The binder covers a surface where one face of a target helix lies beside a loop and a short strand, with aromatic and aliphatic side chains bordered by polar ones. The target is a TrmB C-terminal domain-containing transcription regulator from Burkholderiales, and the binder is a three-helix miniprotein of 71 residues.

Target: MAALAQPDNDTFMWFYEGADAIDRKTVDLIQAAGQRIWIKGPDALISPLLPELQAACERGVQVIIIGFGTGIQDLKRHPDMQVLPHEGDATVSRGATDVMLTMTTDFDGVLISTRVPGLAPSASYARNRSIIYVVQTLLLHEIYLAEMLTSMGDEIEGRFGKGLARLRKKYRPPGMEKHVLEGS

Starting binder: MSAVLFNIRQLTDAQLLRARRIVSFVYNYLAAHKDADLSDGEREDLKANAAGILDGIDRVLGEQARRRARQ

Folding the sequences together gives this model.
Amino acid sequence: MAALAQPDNDTFMWFYEGADAIDRKTVDLIQAAGQRIWIKGPDALISPLLPELQAACERGVQVIIIGFGTGIQDLKRHPDMQVLPHEGDATVSRGATDVMLTMTTDFDGVLISTRVPGLAPSASYARNRSIIYVVQTLLLHEIYLAEMLTSMGDEIEGRFGKGLARLRKKYRPPGMEKHVLEGS
Amino acid sequence: MSAVLFNIRQLTDAQLLRARRIVSFVYNYLAAHKDADLSDGEREDLKANAAGILDGIDRVLGEQARRRARQ
């Protein structure tokens, strides 16, 4: 009955421009994390953060990396750090280069940064509960998928094709395959 | 350059459109998915929170367009 209070409708997101501001914000969030860090991105964007992510593991923070690129096997720098290949094989299905980093810390914020070659780097940070919930849920489902593929990958790929090709084809947005292939 | 805490009225049109895409995705996700971890009431609360942000963004974009038309 009563309208839900939306006290942050006008202050729901922070924007960062430029590599230095984005790197500082990313490192500050990792350093401040006390319970968990879930981070998804290309190995090249995660690799510079590994000293801070290792330090977080040493503090007892849960660190889960969902990685893509050919170097994800080199990302594990602590026995308690989990490194999961995106969709089981660390491939990216959506871009000519994978340029996004997505990070949540302690379930109280989400950072999304983008570094497209030739464009100014940008990032958005949100403490909005709807944005946090949905992004955390998407990351959690990627973690579930990675665990299932690790445990039962042969059976899953037998049903849905190598690299889940039958599912990717079934649910591919119109025009996406042509654009991605031409950009790759 | 530096980190800026923004009211949405301080954002550029490009930043507002990017935020709108993110929040639209969030809204549509919540509208399309029943999550076993959310009650119907919790899901409607999160949808309403996202819708309020979209309304705010659209209001600011409209004000900025009207301001440009006066110049």
């Amino acid at each position: 009955m009563a309208a839900l209070a939306q006290p942050d409708n006008d202050t729901f997101m922070w924007f960062y421009e430029g590599a230095d501001a984005i790197d500082r914000k990313t490192v500050d969030l990792i350093q401040a994390a006390g319970q968990r860090i879930w981070i998804k991105g290309p190995d090249a964007l995660i690799s510079p953060l590994l000293p801070e992510l290792q330090a977080a593991c040493e503090r007892g923070v849960q660190v889960i990396i969902i990685g893509f690129g050919t170097g994800i096997q080199d990302l594990k720098r602590h026995p308690d750090m989990q490194v999961l290949p995106h969709e089981g094989d660390a491939t990216v299905s959506r871009g000519a280069t994978d340029v996004m980093l997505t990070m949540t810390t302690d379930f109280d914020g989400v950072l999304i940064s983008t570094r497209v070659p030739g464009l100014a780097p940008s990032a958005s940070y949100a403490r909005n509960r709807s944005i946090i919930y949905v992004v955390q849920t998407l990351l959690l489902h990627e973690i579930y998928l990675a665990e299932m593929l690790t445990s039962m990958g042969d059976e899953i790929e037998g049903r849905f094709g190598k690299g889940l090709a039958r599912l990717r084809k079934k649910y591919r947005p119109p025009g996406m395959e042509k654009h991605v292939l031409e950009g790759s | 350059m530096s980190a800026v805490l923004f009211n949405i009225r301080q954002l550029t049109d490009a930043q507002l459109l990017r935020a709108r895409r993110i929040v639209s995705f969030v809204y549509n996700y919540l509208a399309a998915h029943k999550d076993a971890d959310l009650s119907d009431g919790e899901r409607e609360d999160l949808k309403a929170n996202a819708a309020g942000i979209l309304d705010g963004i659209d209001r600011v974009l409209g004000e900025q367009a009207r301001r440009r038309a006066r110049q």

Every structure and effect on binding here is a computed estimate, not a measurement. Each mutant is compared with the reference, the best design so far, which is initially the starting binder.

Q: Would Leu46→Ser in the binder's third helix help or hurt the interaction?

A: It is predicted to hurt badly. Leu46 rests against the target's Arg129, Ser130 and Tyr133, and its backbone hydrogen-bonds to Ser130. With serine, the binder cannot be placed reliably, so we have no new contacts to inspect. A small polar side chain probably cannot fill the leucine's space.

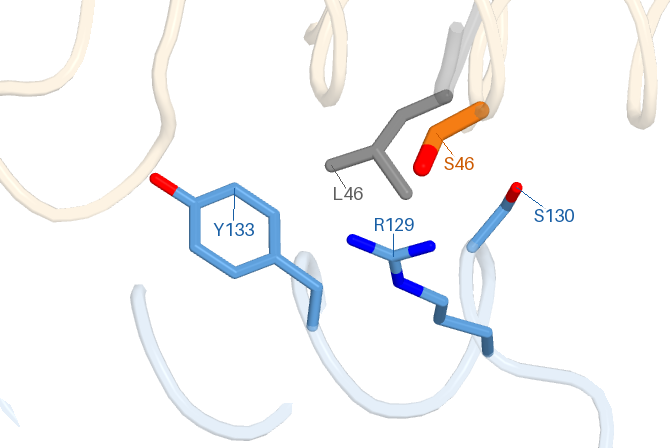
Leu46→Ser beside the target's Arg129, Ser130 and Tyr133, with the old side chain gray, the new one orange and target residues blue. Only one of the repeated predictions is pictured each time, with dashes for its possible hydrogen bonds; some don't hold up in repeat predictions, and the text doesn't count them.

Q: Would Asn7→Gln in the first helix strengthen the binder's grip?

A: Yes, the predicted gain is large. Asn7 only grazes the target's Asp10 and Thr11, whereas glutamine lies against its Phe12 and hydrogen-bonds to the backbone of its Met13. The pose shifts, and binder Leu11 also reaches Phe12. One extra methylene plausibly brings the amide within range of the backbone. This mutant becomes the reference.

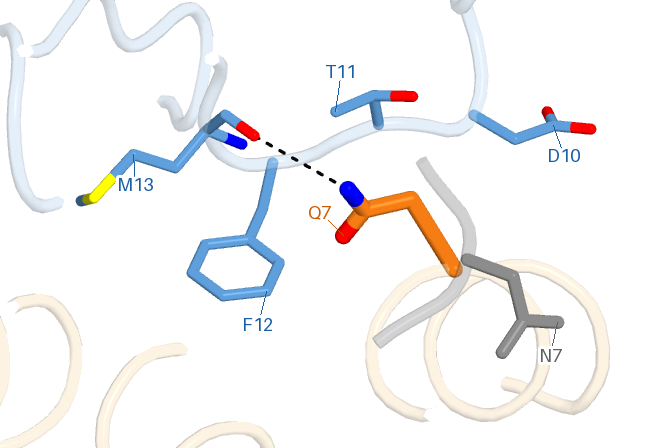
Asn7→Gln near the target's Asp10, Thr11, Phe12 and Met13, with the old binder laid onto the new pose.

Q: Should we worry that Gln64→His in the third helix might wreck binding?

A: No, it seems to leave modelled binding alone. Neither side chain makes a lasting contact with the target, and we keep glutamine.

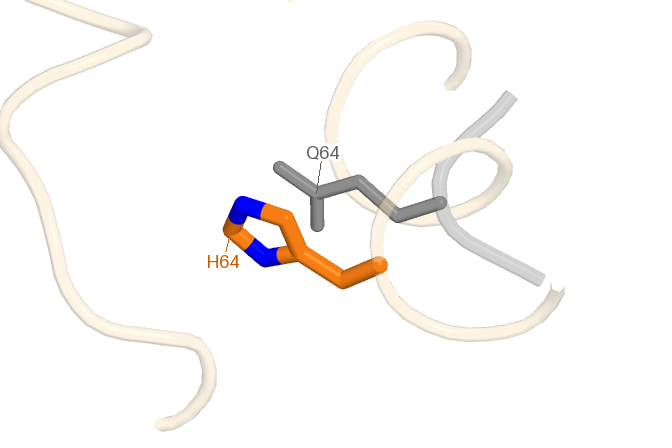
Gln64→His, with no target residue close enough to draw.

Q: How would binding shift if the binder took on Leu11→His, in the loop after its first helix?

A: It is predicted to strengthen. Both residues touch the target's Phe12 and Phe15, and a flat imidazole ring may suit those aromatic neighbours better. Binder Leu16 gains contact with Phe12, but Gln7's hydrogen bond and Ala19's contact with the target's Met13 disappear, so the contacts only partly explain the gain. His11 joins the reference.

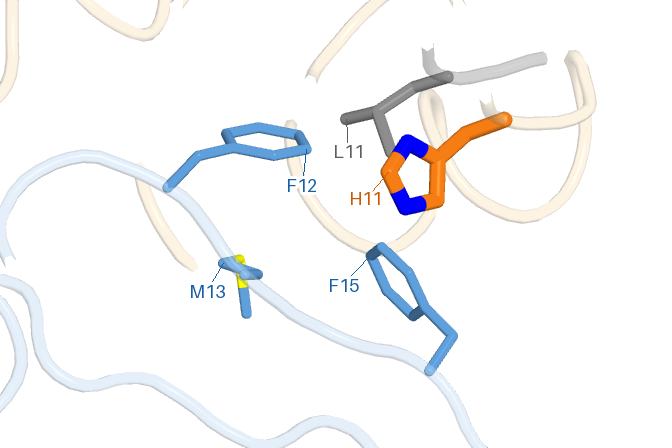
Leu11→His beside the target's Phe12, Met13 and Phe15.

Q: Is binding worse or better with Gln7→Met, Gln15→Arg and Arg18→Phe together?

A: Worse, by prediction. Met7 keeps contact with the target's Phe12 and adds Thr11 and Trp14. In the second helix, Arg15 stays against the target's Phe15 and forms a salt bridge with its Glu17, while Phe18 gives up Arg18's bridge to that glutamate and merely brushes Phe15 and Ser124. We cannot assign the loss to any one mutation, and all three are dropped.

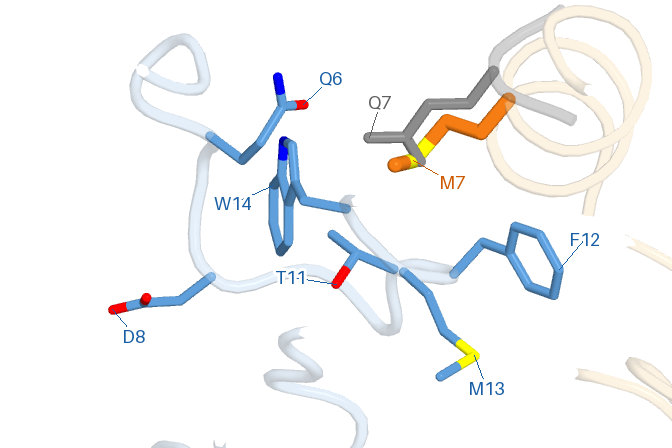
Gln7→Met among the target's Gln6, Asp8, Thr11, Phe12, Met13 and Trp14.

Q: What does Gln7→Lys do to binding?

A: It leaves predicted binding about unchanged. Glutamine lies against the target's Phe12, while lysine hardly reaches it. In this reference Gln7 lacks its hydrogen bond to the target's backbone, so there may be little to lose. Glutamine stays.

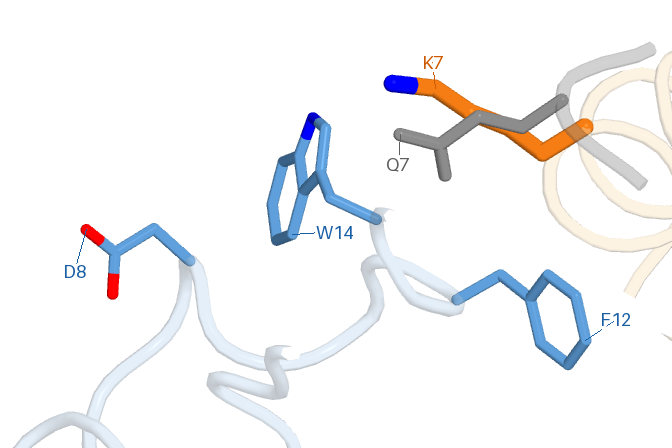
Gln7→Lys near the target's Asp8, Phe12 and Trp14.

Q: Would Ile57→Asn in the third helix help or hurt?

A: The prediction is that it hurts greatly. Ile57 touches the target's Phe12, and asparagine holds no contact. Binder Leu16, Ala19 and Ile53 also lose that ring, although His11 gains a hydrogen bond to the target's Met13 backbone and Ile53 meets its Asn128. A polar amide likely disrupts the hydrophobic cluster around Phe12, so we keep isoleucine.

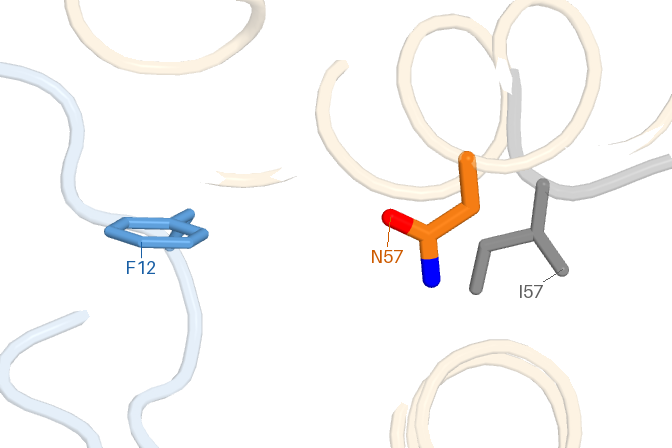
Ile57→Asn beside the target's Phe12.

Q: Would Ile8→Met in the first helix tighten the grip?

A: No, predicted binding stays roughly where it was. Both hydrophobic side chains lean on the target's Phe12, which seems indifferent to the exchange. The reference stands.

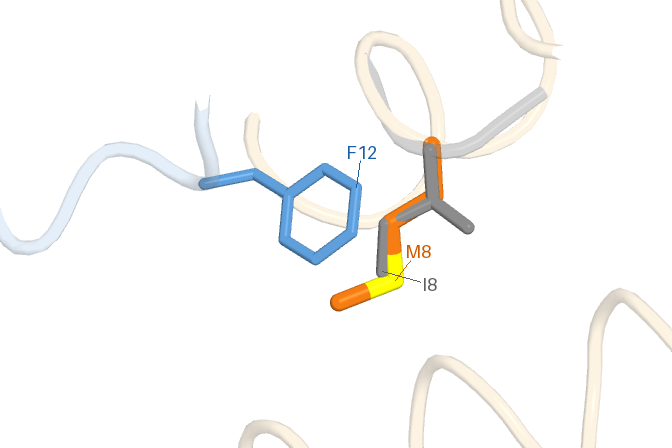
Ile8→Met beside the target's Phe12.

Q: Is there reason to fear that Ile8→Ala spoils binding?

A: No, it is expected to enhance it. Yet alanine gives up steady contact with the target's Phe12, as do binder His11, Leu16 and Ala19, and the only gain is Ala19 meeting the target's Met13. Less bulk than isoleucine or methionine may let the binder settle differently, but the contacts do not explain the improvement. Ala8 is carried forward.

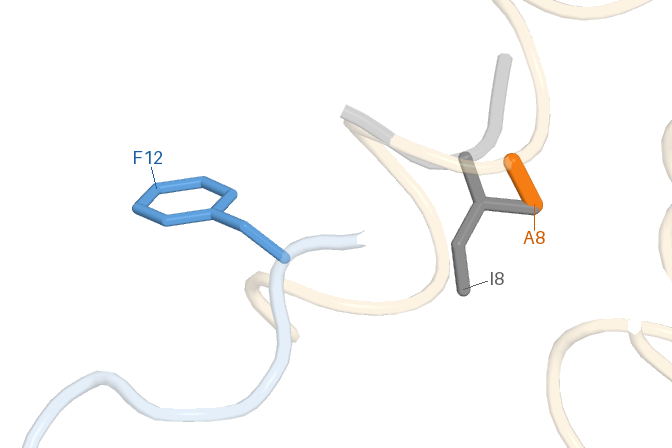
Ile8→Ala beside the target's Phe12.

Q: How would binding respond to Arg70→Gly, near the end of the third helix?

A: It is predicted to weaken. Neither residue engages the target, so contacts offer no explanation. Glycine could loosen the helix end, or the lost charge could matter. Arginine stays.

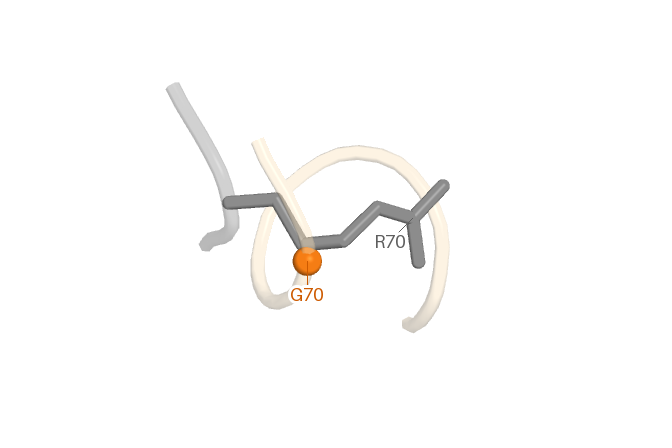
Arg70→Gly, with no target residue near enough to show.

Q: Is binding worse or better with Asp37→Glu, in the loop between the second and third helices?

A: Neither, as modelled. The mutation preserves the negative charge, and neither residue settles against the target. We keep aspartate.

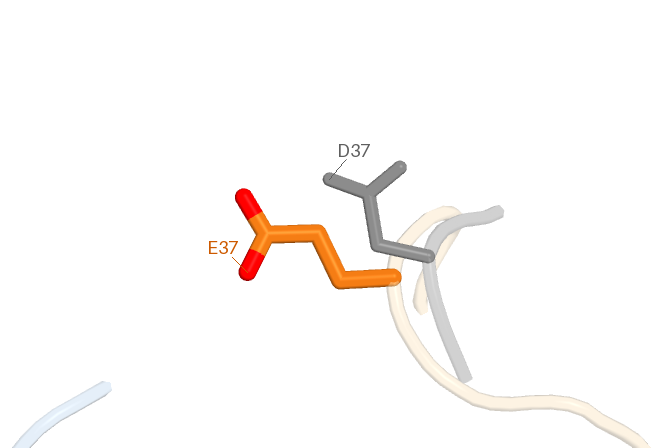
Asp37→Glu, with no target residue within drawing range.

Q: What effect does Val4→Phe in the first helix have on binding?

A: It impairs predicted binding. Val4 has no stable contact, whereas phenylalanine reaches the target's Phe12. Binder His11 and Leu16 regain that ring and Arg18 meets the target's Phe15, but Ala19 loses the target's Met13 and Phe15. The added bulk may push the binder into a poorer fit, and valine is retained.

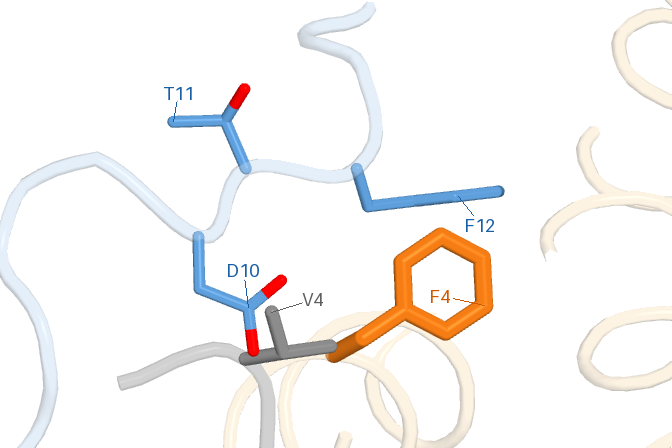
Val4→Phe near the target's Asp10, Thr11 and Phe12.

Q: Would Leu30→Gln in the second helix help or hurt?

A: It is expected to hurt severely. Leucine spans the target's Tyr133 and Val134, while glutamine keeps only Tyr133. Farther off, binder His11 and Ala19 gain contacts around the target's Phe12 and Met13, while Ala19 loses its Phe15 and binder Gln15 loses a hydrogen bond to its Glu17. An amide is probably a poor cover for the nonpolar Val134, and leucine stays.

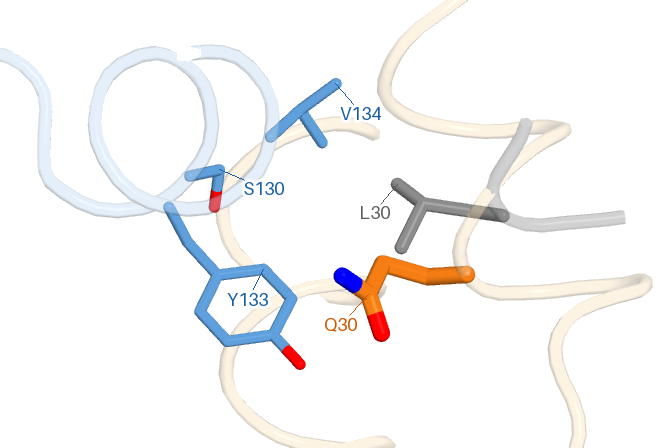
Leu30→Gln against the target's Ser130, Tyr133 and Val134.

Q: Would Phe6→Lys, Arg18→Gln and Arg70→Gly together strengthen the grip?

A: No, the predicted grip weakens. Binder positions 6 and 70 make no steady contact before or after. Gln18 loses arginine's salt bridge to the target's Glu17 and only skims its Phe15 and Ser124. Binder Gln15 also lets go of Glu17, while Ala19 gains the target's Phe12. Arg70→Gly is unfavorable alone and may contribute here. The reference is unchanged.

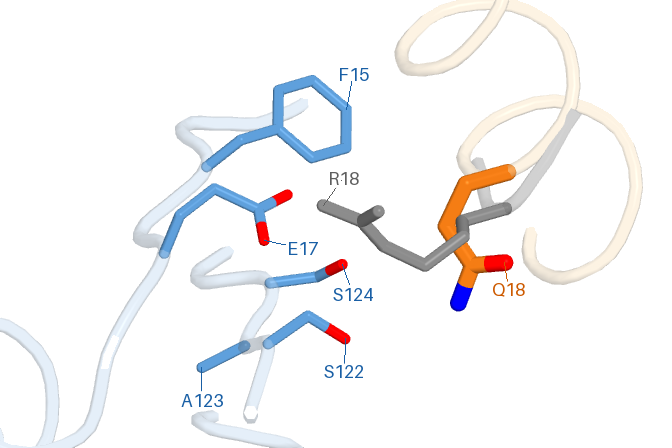
Arg18→Gln near the target's Phe15, Glu17, Ser122, Ala123 and Ser124.

Q: Should we worry about combining Ala3→Ser, Arg18→Ser and Val26→Ala?

A: Yes, binding is predicted to worsen sharply. Unlike alanine, Ser3 touches the target's Asp10 and hydrogen-bonds to its backbone, but Ser18 loses the bridge to the target's Glu17. In the second helix, Val26 covers the target's Ser130, Ile131 and Val134, whereas alanine reaches only Val134. That thinner packing is a plausible cause, though no mutant isolates it. None of these is kept.

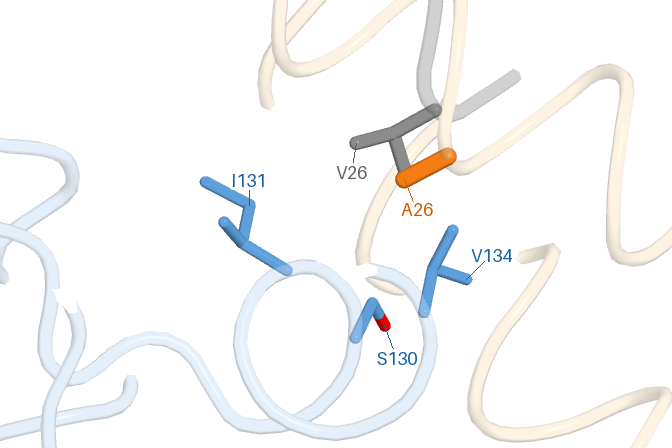
Val26→Ala against the target's Ser130, Ile131 and Val134.

Q: How would binding shift with Phe6→Lys, Arg18→Gln and Gln64→Arg?

A: It would probably strengthen, according to the prediction. Binder positions 6 and 64 stay clear of the target. Gln18 trades the salt bridge with the target's Glu17 for contact with its Phe15. Binder His11 and Ala19 regain the target's Phe12, and His11 hydrogen-bonds to its Met13 backbone, while Gln15 loses Glu17 and Ala19 loses Phe15.

Compared with the earlier mutant carrying Lys6 and Gln18, this one keeps Arg70 and adds Arg64, and either difference could matter. All three mutations enter the reference.

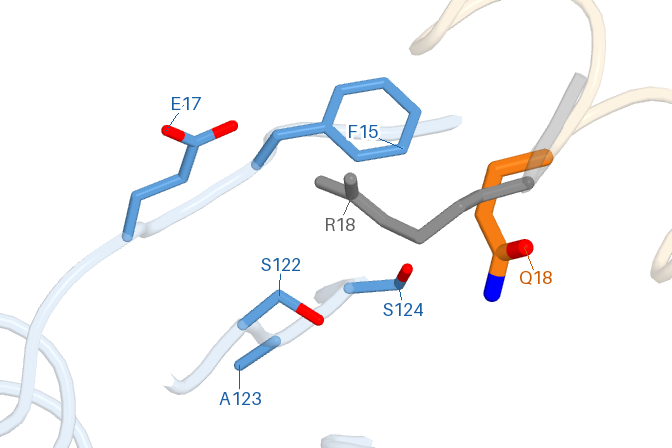
Arg18→Gln with the target's Phe15, Glu17, Ser122, Ala123 and Ser124.

Q: Is binding worse or better with Gln7→Leu?

A: Far worse, by prediction. Gln7 now touches the target's Thr11 and Phe12 and hydrogen-bonds to the backbone of Phe12 and Met13. Leucine keeps only the nonpolar contact with Phe12. Binder Val4 loses that ring and Val23 loses the target's Ile131, although Gln18 and Ala19 gain contacts along the target's strands. The lost hydrogen bonds probably matter, since lysine is tolerated in a reference that lacks them. Glutamine stays.

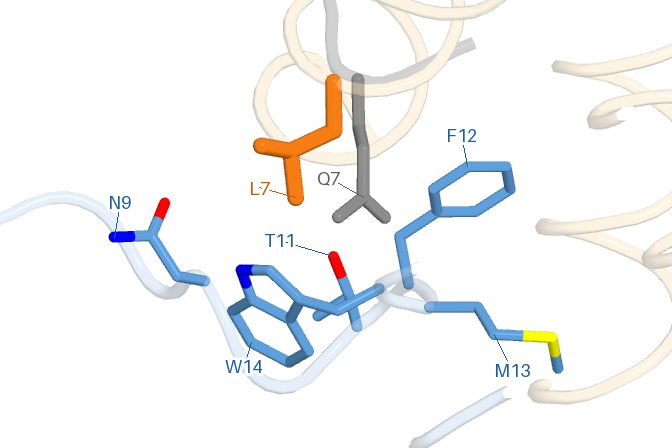
Gln7→Leu among the target's Asn9, Thr11, Phe12, Met13 and Trp14.

The best design overall carries Phe6→Lys, Asn7→Gln, Ile8→Ala, Leu11→His, Arg18→Gln and Gln64→Arg. Its interface is modelled with confidence, and its predicted binding is far better than the starting binder's.

Final binder: MSAVLKQARQHTDAQLLQARRIVSFVYNYLAAHKDADLSDGEREDLKANAAGILDGIDRVLGERARRRARQ

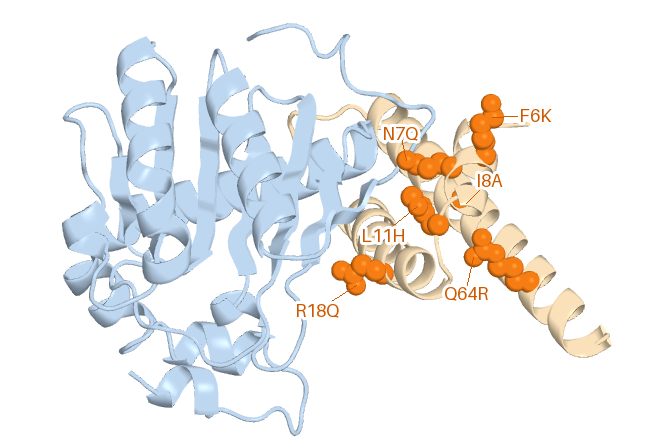
The final complex, with the target pale blue, the binder pale orange and side chains that differ from the start as orange spheres.

So what does this target want? Along its helix, the predictions favor hydrophobic cover from binder Leu30 and Leu46, and probably Val26. Binder Phe25, Tyr29 and Leu38 extend that cover, while Asp35, Asp45 and Asn49 supply polar contacts, though none of these six is tested.

Around the target's Phe12, the predictions favor hydrophobic isoleucine at binder position 57 and small side chains at 4 and 8, both of which touch the ring in the final model. They also favor Gln7 and His11, which can lie against the ring and hydrogen-bond to the neighbouring backbone. A salt bridge to the target's Glu17 appears dispensable.

The changes to avoid, on these predictions, are polar replacements at binder positions 30, 46 and 57, leucine at 7, phenylalanine at 4 and glycine at 70.